# A nanobody against the UPF0125 protein JI745_26035

The target was JI745_26035, a UPF0125 protein from Burkholderiales, and the sequence used may represent one domain of it.

Target sequence: MANAEPLAIELAYSPKPGKVERWALRLPAGSRVEDAILQSGVLTVHPELVLETLSVGVWGALRALDHPLRDRDRVEVYRPLKVDPKEARRLRYRSHRAKQAR

Starting nanobody: QVQLAETGGGLVQPGGARTLSCAASESLSDLYIMGWYRQAPGKPRELVAEIDSDGNAKYGDSLKGRFTISRDNAANTVNLQMNNLAPEDTALYYCNALLKIDDWHYTYWGQGTQVTVSS

Folding the sequences together gives this model.
């Protein structure tokens, strides 16, 4: 079977202000933003990230998870904003309990 | 550029066993995780097993006890022994390697090898 030429993809994720992690991977032609996220290992290293809630970009422009990728694209995964103060307090409380349970 | 070559797929009867092998094209001398994922049609790719550079193994939640991952350092290879196979184990099995070199993560995937458990 002839191989389609793979895409050389970079993924960037900033887990906190001032820190950027860089990820290099190759994906089949026809891959989408979702594939880059799922196949990079970023969700394995950062299990707090939930795919369906992520904001993502390609070269600084927000894109849907089904956005097609081109060779040498840079996918940016943005840290989720858990945004009103009341909700942020509840999420910290739940996260603390989950940590205790394991 | 690391290349991963999977072997060992094919047709197997229910209750049967298979060993999948994944050979890396280069020695992985630093921090790494190698392992196996699988994807059945219409389903997400899921972790089957992984083993790190220290030899610590982890398994997918529903697969522990039937599958064993091991490392063959002489051949730069990881192996997946699969026992008591059932039709629900039918999937495309991918070798994966995740390397951390300096401040970069490099992820490599094999082409996949099909395992089909006949009904």
């Amino acid at each position: 079977m002839a191989n389609a030429e793979p895409l050389a993809i970079e993924l960037a994720y900033s887990p906190k202000p001032g820190k950027v992690e860089r990820w290099a991977l190759r994906l089949p032609a026809g891959s989408r933003v979702e594939d880059a996220i799922l196949q990079s290992g970023v969700l394995t290293v950062h299990p707090e990230l939930v795919l369906e809630t992520l904001s993502v970009g390609v070269w600084g422009a927000l894109r849907a998870l089904d956005h097609p990728l081109r060779d040498r694209d840079r996918v940016e995964v943005y840290r989720p904003l858990k945004v009103d103060p009341k909700e942020a307090r509840r999420l910290r409380y739940r996260s603390h309990r989950a940590k205790q349970a394991r | 550029q690391v290349q991963l070559a999977e072997t060992g797929g094919g047709l197997v009867q229910p209750g049967g066993a298979r060993t999948l092998s994944c050979a890396a094209s280069e020695s992985l001398s630093d921090l790494y995780i190698m392992g196996w994922y699988r994807q059945a049609p219409g389903k997400p790719r899921e972790l089957v097993a992984e083993i790190d550079s220290d030899g610590n193994a982890k398994y997918g939640d529903s697969l522990k006890g039937r599958f064993t991952i091991s490392r063959d350092n002489a051949a730069n290879t990881v192996n997946l022994q699969m026992n008591n196979l059932a039709p629900e184990d039918t999937a495309l099995y991918y070798c994966n390697a995740l390397l951390k070199i300096d401040d970069w993560h490099y992820t490599y995937w094999g082409q996949g090898t099909q395992v089909t458990v006949s009904s």

Residues are numbered sequentially along each chain, not by an antibody scheme. All structures and effects described here were computed, and real binding may differ.

The site combined strand residues (Glu10 and Glu21 through Leu27), a helical patch (including Leu38, Gln39, Ser40, Thr44 and Val45) and loop residues such as Lys19 and Pro28. The starting binder laid its CDR3 along the target strand. Its His105 paired backbones with target Arg22 and Ala24, and its Thr107 with Ala24, while its Trp104 rested against target Glu10, Arg22, Trp23 and Ala24. Each mutant was built from the running best and compared with it.

## The CDR3 strand

When Lys100→Arg + Tyr106→Ile was introduced into the starting binder, predicted binding improved. Lys100 had made no steady contact, whereas Arg100 lay near target Lys19, a like charge. Ile106 packed against target Ala24, as the tyrosine had. Elsewhere, binder Tyr37 and Arg45 gained contacts with target Gln39, and Arg45 also with Pro28, while binder Thr107 let go of target Ser40 and binder Trp109 lost its hydrogen bond to Gln39. The gain may have come from this reseating of the framework, but neither substitution could be credited alone. Both were carried forward.

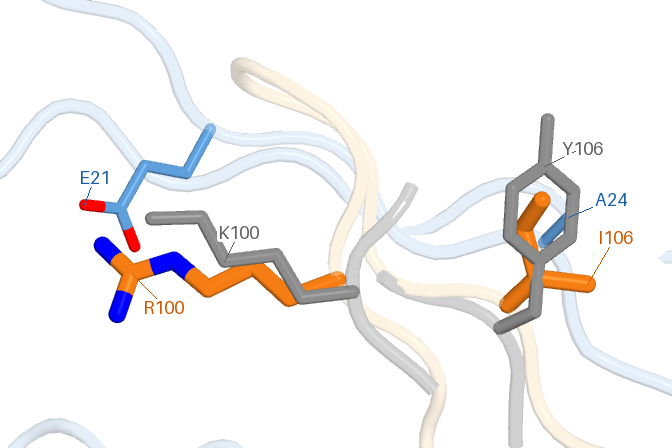
Binder Lys100→Arg + Tyr106→Ile with target Glu21 and Ala24; in the close-ups, old side chains are gray, new ones orange and target residues blue. Each close-up shows one of several predicted models, with close polar atoms joined by dashes; the text counts only contacts that most of the models share.

Thr107→Ser, next, sharply weakened predicted affinity. Threonine had hydrogen-bonded to the backbone of target Ala24 and packed against Leu25, but serine only grazed Ala24. Binder Lys58, His105 and Trp109 each lost a hydrogen bond, although His105 gained contacts with target Glu21 and Val45. Serine lacks threonine's methyl group and favors strands less, which may have let the pairing slip in this particular background. Thr107 stayed.

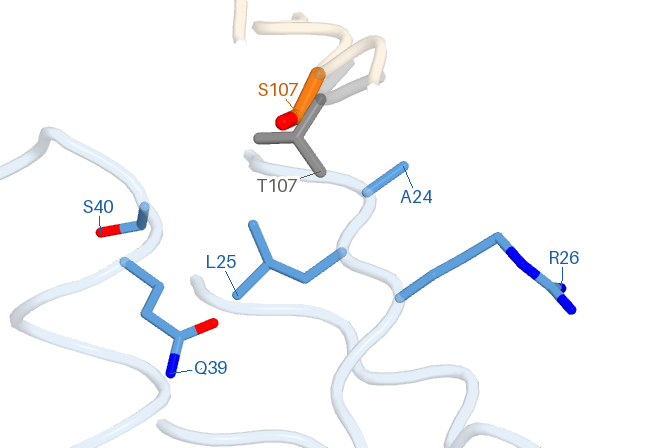
Binder Thr107→Ser with target Ala24, Leu25 and Arg26.

## CDR2 and the base of CDR3

The Lys58→Ile mutant showed a large loss in computed affinity. Lysine had hydrogen-bonded to target Thr44, and isoleucine could only pack against it. This suggested that a polar partner suited the threonine better than a hydrocarbon did. The substitution was dropped.

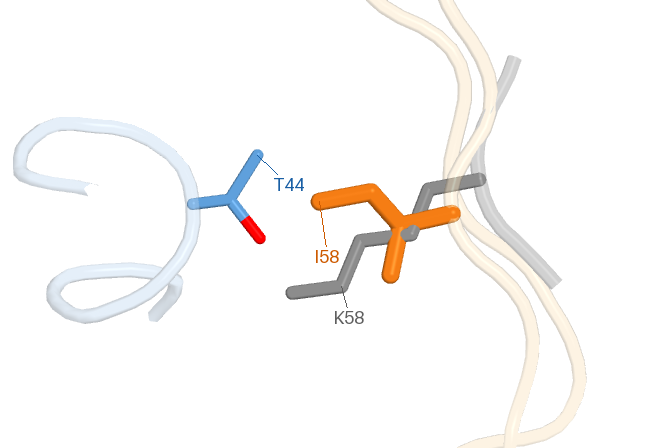
Binder Lys58→Ile with target Thr44.

Leu98→Ile appeared to impair predicted binding severely. Leucine had lightly touched target Trp23, Ser40 and Val45, and with isoleucine the binder could not be placed reliably. The two side chains are the same size, but isoleucine branches nearer the backbone, so shape may have mattered more than those light contacts implied. Leu98 was retained.

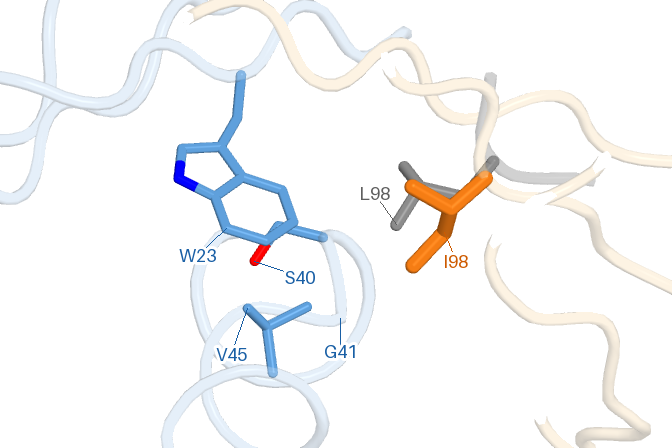
Binder Leu98→Ile with target Trp23, Ser40 and Val45.

## The CDR3 tip and the surrounding loops

Asp103→Met + Trp104→Glu was predicted to weaken binding greatly. Asp103 had paired backbones with target Arg22, and Trp104 had covered Glu10, Arg22, Trp23 and Ala24. The mutant yielded no trustworthy complex. Replacing a broad aromatic ring with an acid near target Glu10 could have cost packing and added repulsion, but the aspartate was removed too, so the blame could not be divided. Neither was kept.

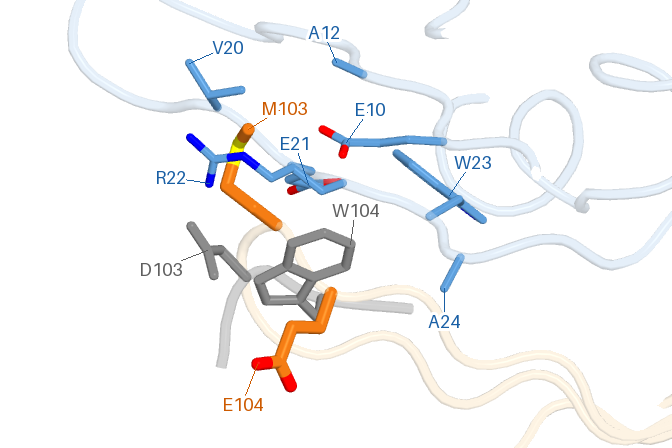
Binder Asp103→Met + Trp104→Glu, laid onto the earlier design's pose, with target Glu10, Arg22, Trp23 and Ala24.

With Tyr32→Gln + Asn56→Arg, the binder's predicted affinity rose. In CDR1, Tyr32 had packed against target Val45, which glutamine only brushed. Position 56, in CDR2, made no steady contact before or after. Binder His105 traded its packing on target Glu21 and a hydrogen bond to the Arg22 backbone for a hydrogen bond to Glu21, and binder Thr107 gained one to the backbone of target Arg26. Any benefit therefore seemed indirect, perhaps through the way CDR3 settled. The pair entered the running best.

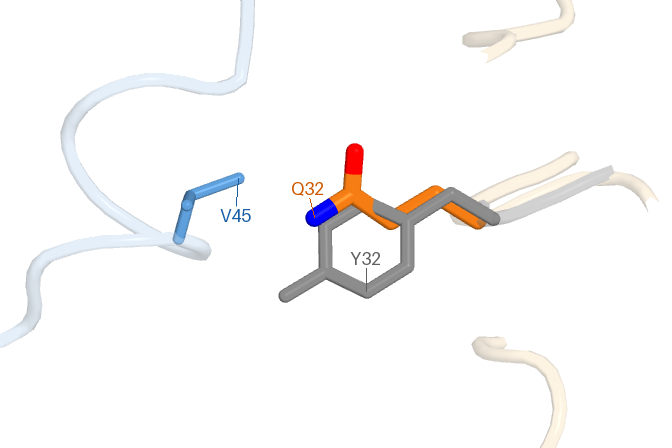
Binder Tyr32→Gln with target Val45.

## Along CDR3 from base to tip

When Leu98→Phe was introduced into the running best, predicted binding was much weakened. Leucine's light contacts with target Trp23, Ser40 and Val45 gave way to an uncertain placement of the whole binder. Both a larger ring and a differently branched chain had now fared poorly, suggesting a space fitted to leucine, which stayed.

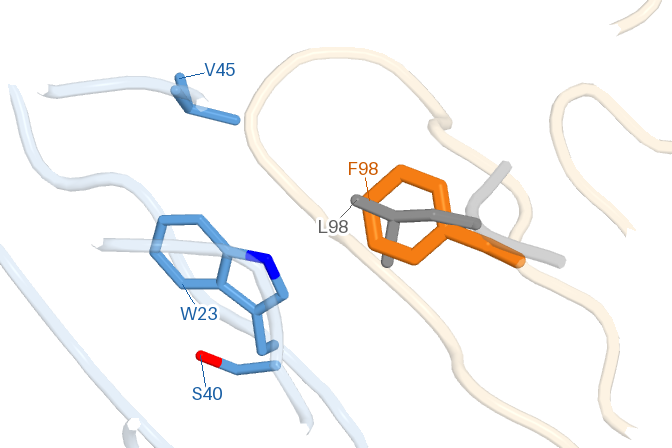
Binder Leu98→Phe with target Trp23, Ser40 and Val45.

Thr107→Ser, tried again with Gln32 and Arg56 now present, improved predicted affinity. Serine gave up threonine's additional hydrogen bonds to the backbones of target Ala24 and Arg26, but this time it kept the backbone pairing with Ala24 and the packing on Leu25. Binder Leu98 settled against target Trp23, while binder Ile106 eased off Ala24. The same substitution had thus given opposite results in two backgrounds, and the smaller side chain apparently helped only where the strand stayed paired. Ser107 joined the running best.

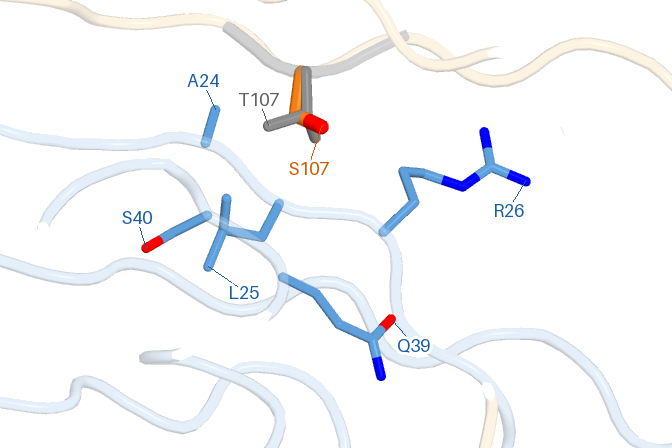
Binder Thr107→Ser with target Ala24, Leu25 and Arg26.

The Asp103→Gln + Ile106→Tyr mutant showed a large loss in computed affinity. Gln103 kept the backbone bond to target Arg22, and Tyr106 packed against target Ala24, which isoleucine had only skimmed. Binder Arg100 also no longer sat near target Lys19. These changes looked harmless or even helpful, so the contacts did not explain the loss. Both substitutions were discarded.

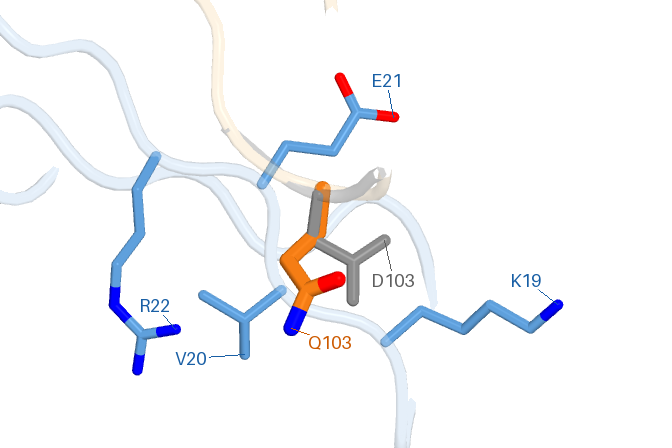
Binder Asp103→Gln with target Lys19, Glu21 and Arg22.

Ala57→Thr + Ile106→Tyr appeared to impair predicted binding. Position 57 had no steady contact as either residue, and tyrosine again made fuller contact with target Ala24 than isoleucine had. That extra packing did not yield a better design, though a hidden cost from Thr57 could not be excluded. The running best was unchanged.

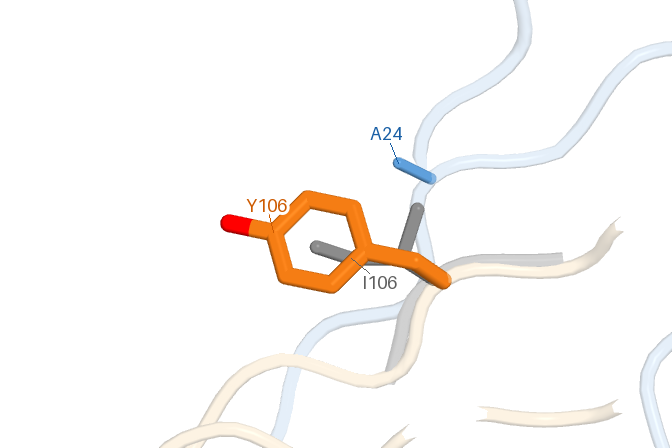
Binder Ile106→Tyr with target Ala24.

Arg100→His + Trp104→Phe was predicted to weaken binding greatly, and no reliable complex emerged. In the running best, Arg100 formed a salt bridge with target Glu21 despite the nearby Lys19, and Trp104 spanned Glu10 and Arg22 through Ala24. Histidine is shorter than arginine and mostly neutral, and phenylalanine offers less surface than tryptophan. Either change could have been responsible, and neither was kept.

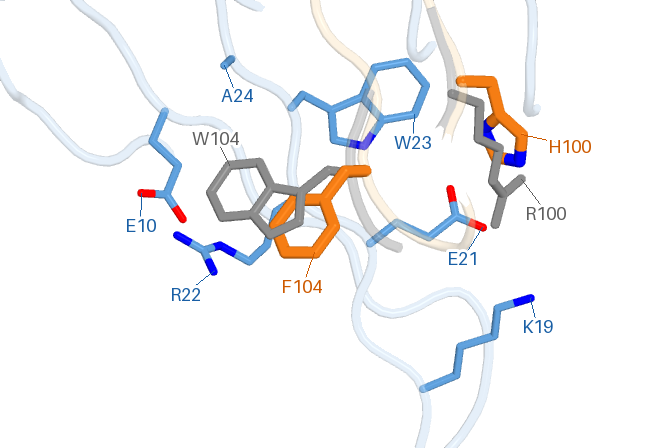
Binder Arg100→His + Trp104→Phe with target Glu10, Lys19, Glu21 and Trp23.

With Asp54→Ala + Ile106→Tyr, predicted affinity fell steeply. Position 54 made no steady contact before or after. Tyr106 again packed against target Ala24, but its neighbors loosened: binder His105 left target Val45, and binder Ser107 left target Leu25. Every mutant restoring this tyrosine had lost ground, which hinted that isoleucine suited the strand better, although each carried a second substitution. Asp54 and Ile106 remained.

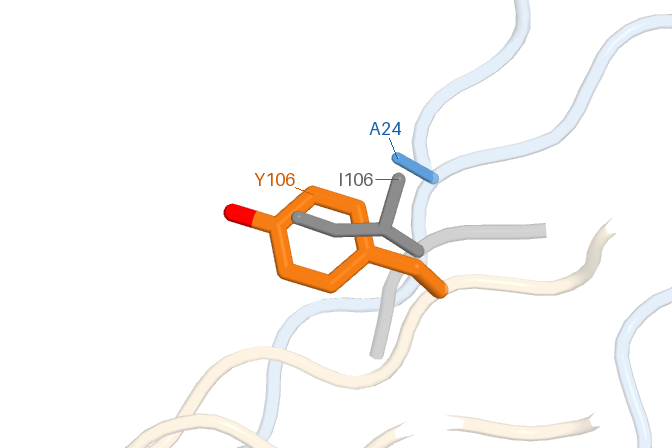
Binder Ile106→Tyr with target Ala24.

## The acidic positions and the strand beside them

When Asp102→Glu + Asp103→Gln was introduced, predicted binding was much weakened. Neither acid at position 102 touched the target steadily, and Gln103 preserved the backbone bond to target Arg22. The contacts offered no explanation, though Gln103 was now common to two large losses. Both aspartates stayed.

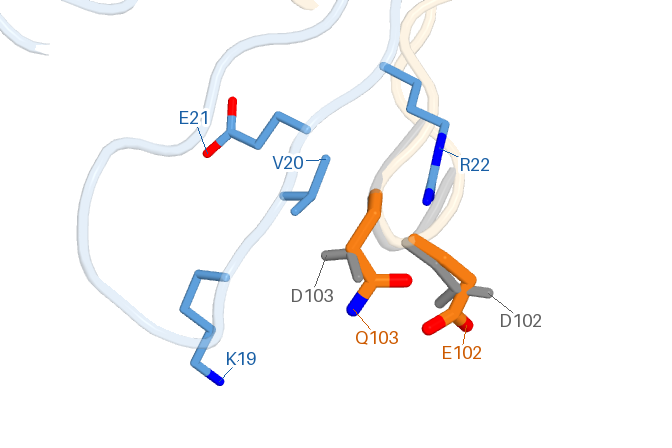
Binder Asp102→Glu + Asp103→Gln with target Lys19, Glu21 and Arg22.

Glu50→Leu + Asp103→Glu sharply reduced predicted affinity. Glu50, in CDR2, had both hydrogen-bonded to and packed against target Thr44, while Asp103 had paired with target Arg22. The mutant had no dependable binding position. Leucine cannot make that side-chain hydrogen bond, and glutamate keeps aspartate's charge but extends its reach, so either might have unsettled the interface. The pair was dropped.

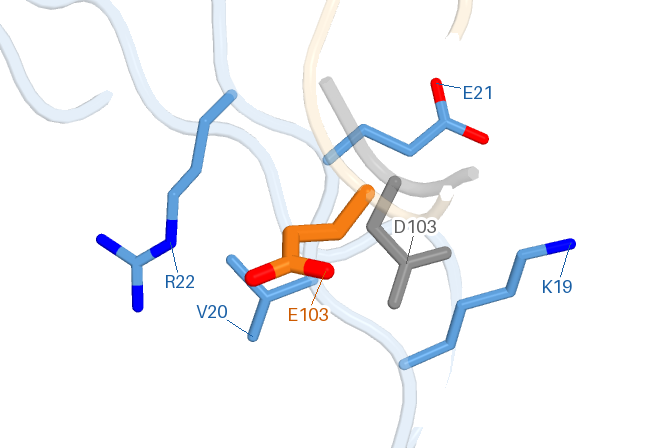
Binder Asp103→Glu with target Lys19, Glu21 and Arg22.

The Arg56→Leu + Ser107→Asn mutant showed a loss in computed affinity. Position 56 still had no steady contact, and asparagine kept serine's pairing with target Ala24 and packing on Leu25. However, binder Leu98 lost the packing on target Trp23 that had arrived with Ser107. The larger side chain may have held the surfaces apart, though Leu56 could also have contributed. Neither was carried forward.

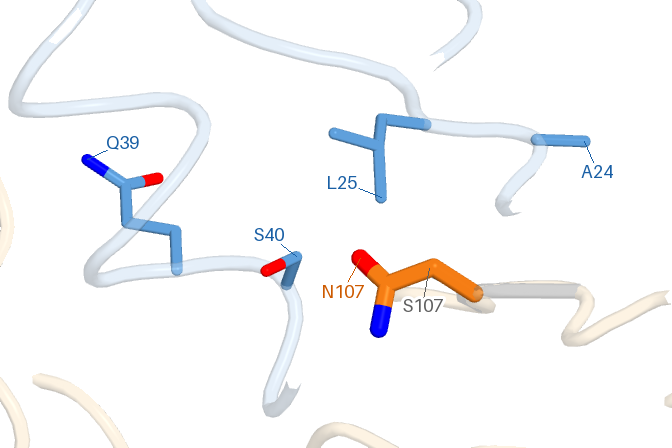
Binder Ser107→Asn with target Ala24, Leu25 and Gln39.

Glu50→Asp + Leu98→Val appeared to impair predicted binding severely. Both shorter residues kept their partners, target Thr44 and Trp23 respectively, and binder Ile33 and Lys58 gained packing on target Val45 and Leu43. Yet binder Arg100 and His105 both lost their bonds to target Glu21, and His105 also left Val45. The shorter side chains may have drawn the binder toward the helical patch at the expense of the strand. Glu50 and Leu98 stayed.

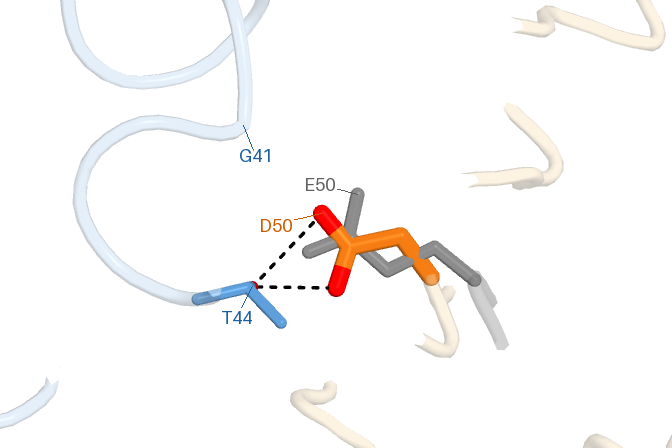
Binder Glu50→Asp with target Gly41 and Thr44.

Ile106→Leu + Ser107→Leu was predicted to weaken binding greatly. Ile106 had only skimmed target Ala24, but Ser107 had paired with its backbone and packed against Leu25. The double mutant could not be placed with any certainty. A bulky leucine at 107 plausibly crowded the paired strands, although its effect was not separated from that of Leu106. Both were discarded.

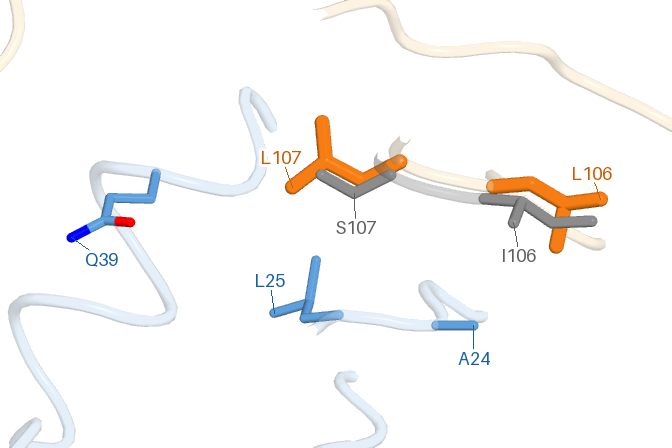
Binder Ile106→Leu + Ser107→Leu with target Ala24, Leu25 and Gln39.

With Asp103→Pro + Ser107→Asn, predicted affinity fell steeply. The original residues had made backbone bonds to target Arg22 and Ala24, and the mutant gave no credible complex. Asn107 had been compatible with strand pairing earlier, which cast suspicion on proline, a residue that restricts the backbone and lacks an amide hydrogen. The running best stood.

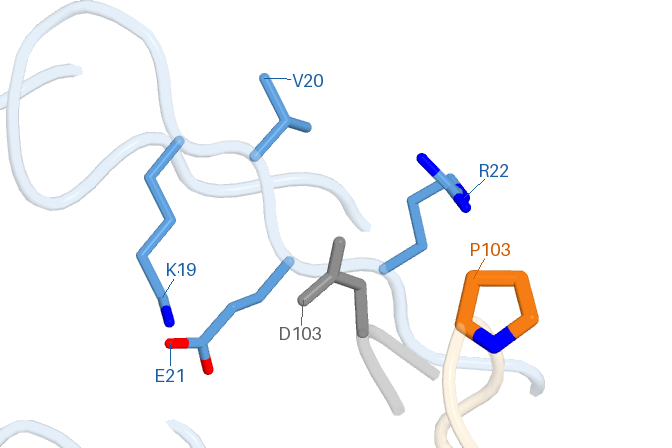
Binder Asp103→Pro, laid onto the earlier design's pose, with target Lys19, Glu21 and Arg22.

When Asp103→Gln was introduced alone, predicted binding was much weakened, even though the backbone bond to target Arg22 survived. Glutamine was therefore sufficient for a large loss, and it could account for the two earlier double mutants containing it. The contacts did not show why. Aspartate's short, charged side chain may have shaped the CDR3 turn or complemented target Lys19 and Arg22, which would also fit the poor showing of mutants with methionine, glutamate or proline here. Asp103 was retained.

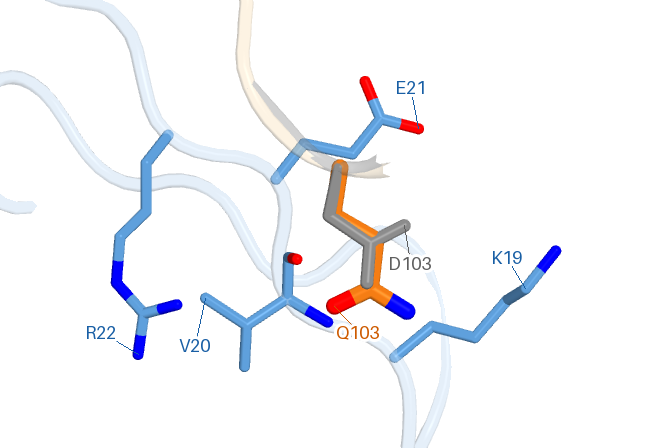
Binder Asp103→Gln with target Lys19, Glu21 and Arg22.

## The interface as a whole

The best design overall carried Tyr32→Gln + Asn56→Arg + Lys100→Arg + Tyr106→Ile + Thr107→Ser. It was predicted to bind far better than the starting nanobody, and its interface was modelled with confidence.

Final nanobody: QVQLAETGGGLVQPGGARTLSCAASESLSDLQIMGWYRQAPGKPRELVAEIDSDGRAKYGDSLKGRFTISRDNAANTVNLQMNNLAPEDTALYYCNALLRIDDWHISYWGQGTQVTVSS

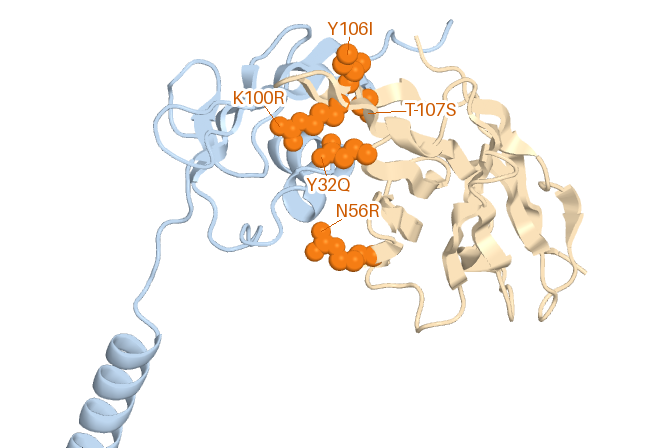
The whole final complex, with the target in pale blue, the binder in pale orange and the side chains that differ from the start as orange spheres.

The predictions favored a binder whose CDR3 paired with the target strand, using the backbones of positions 103, 105 and 107 against target Arg22 and Ala24. Along that strand they favored aspartate at 103, a broad tryptophan at 104, and arginine at 100 with histidine at 105 to engage target Glu21. Leucine at 98 suited target Trp23. Isoleucine at 106 was preferred, though never tested alone, and a small serine at 107 was favored only once Gln32 and Arg56 were present.

Beside the strand, the predictions favored polar partners for target Thr44, namely binder Glu50 and Lys58, although the lysine's hydrogen bond was not among the final design's main contacts. The framework completed the interface, with binder Tyr37 and Arg45 against target Gln39, and binder Arg45 and Trp109 bonded to the backbone of target Arg26.

The predictions disfavored replacing binder Asp103, reshaping Leu98 or making position 58 hydrophobic. Mutants that shrank Trp104, altered Glu50 or enlarged Ser107 also lost ground, always alongside another substitution. Added packing on target Ala24 or the helical patch did not make up for such changes, and the favored designs kept the strand paired and target Glu21 engaged.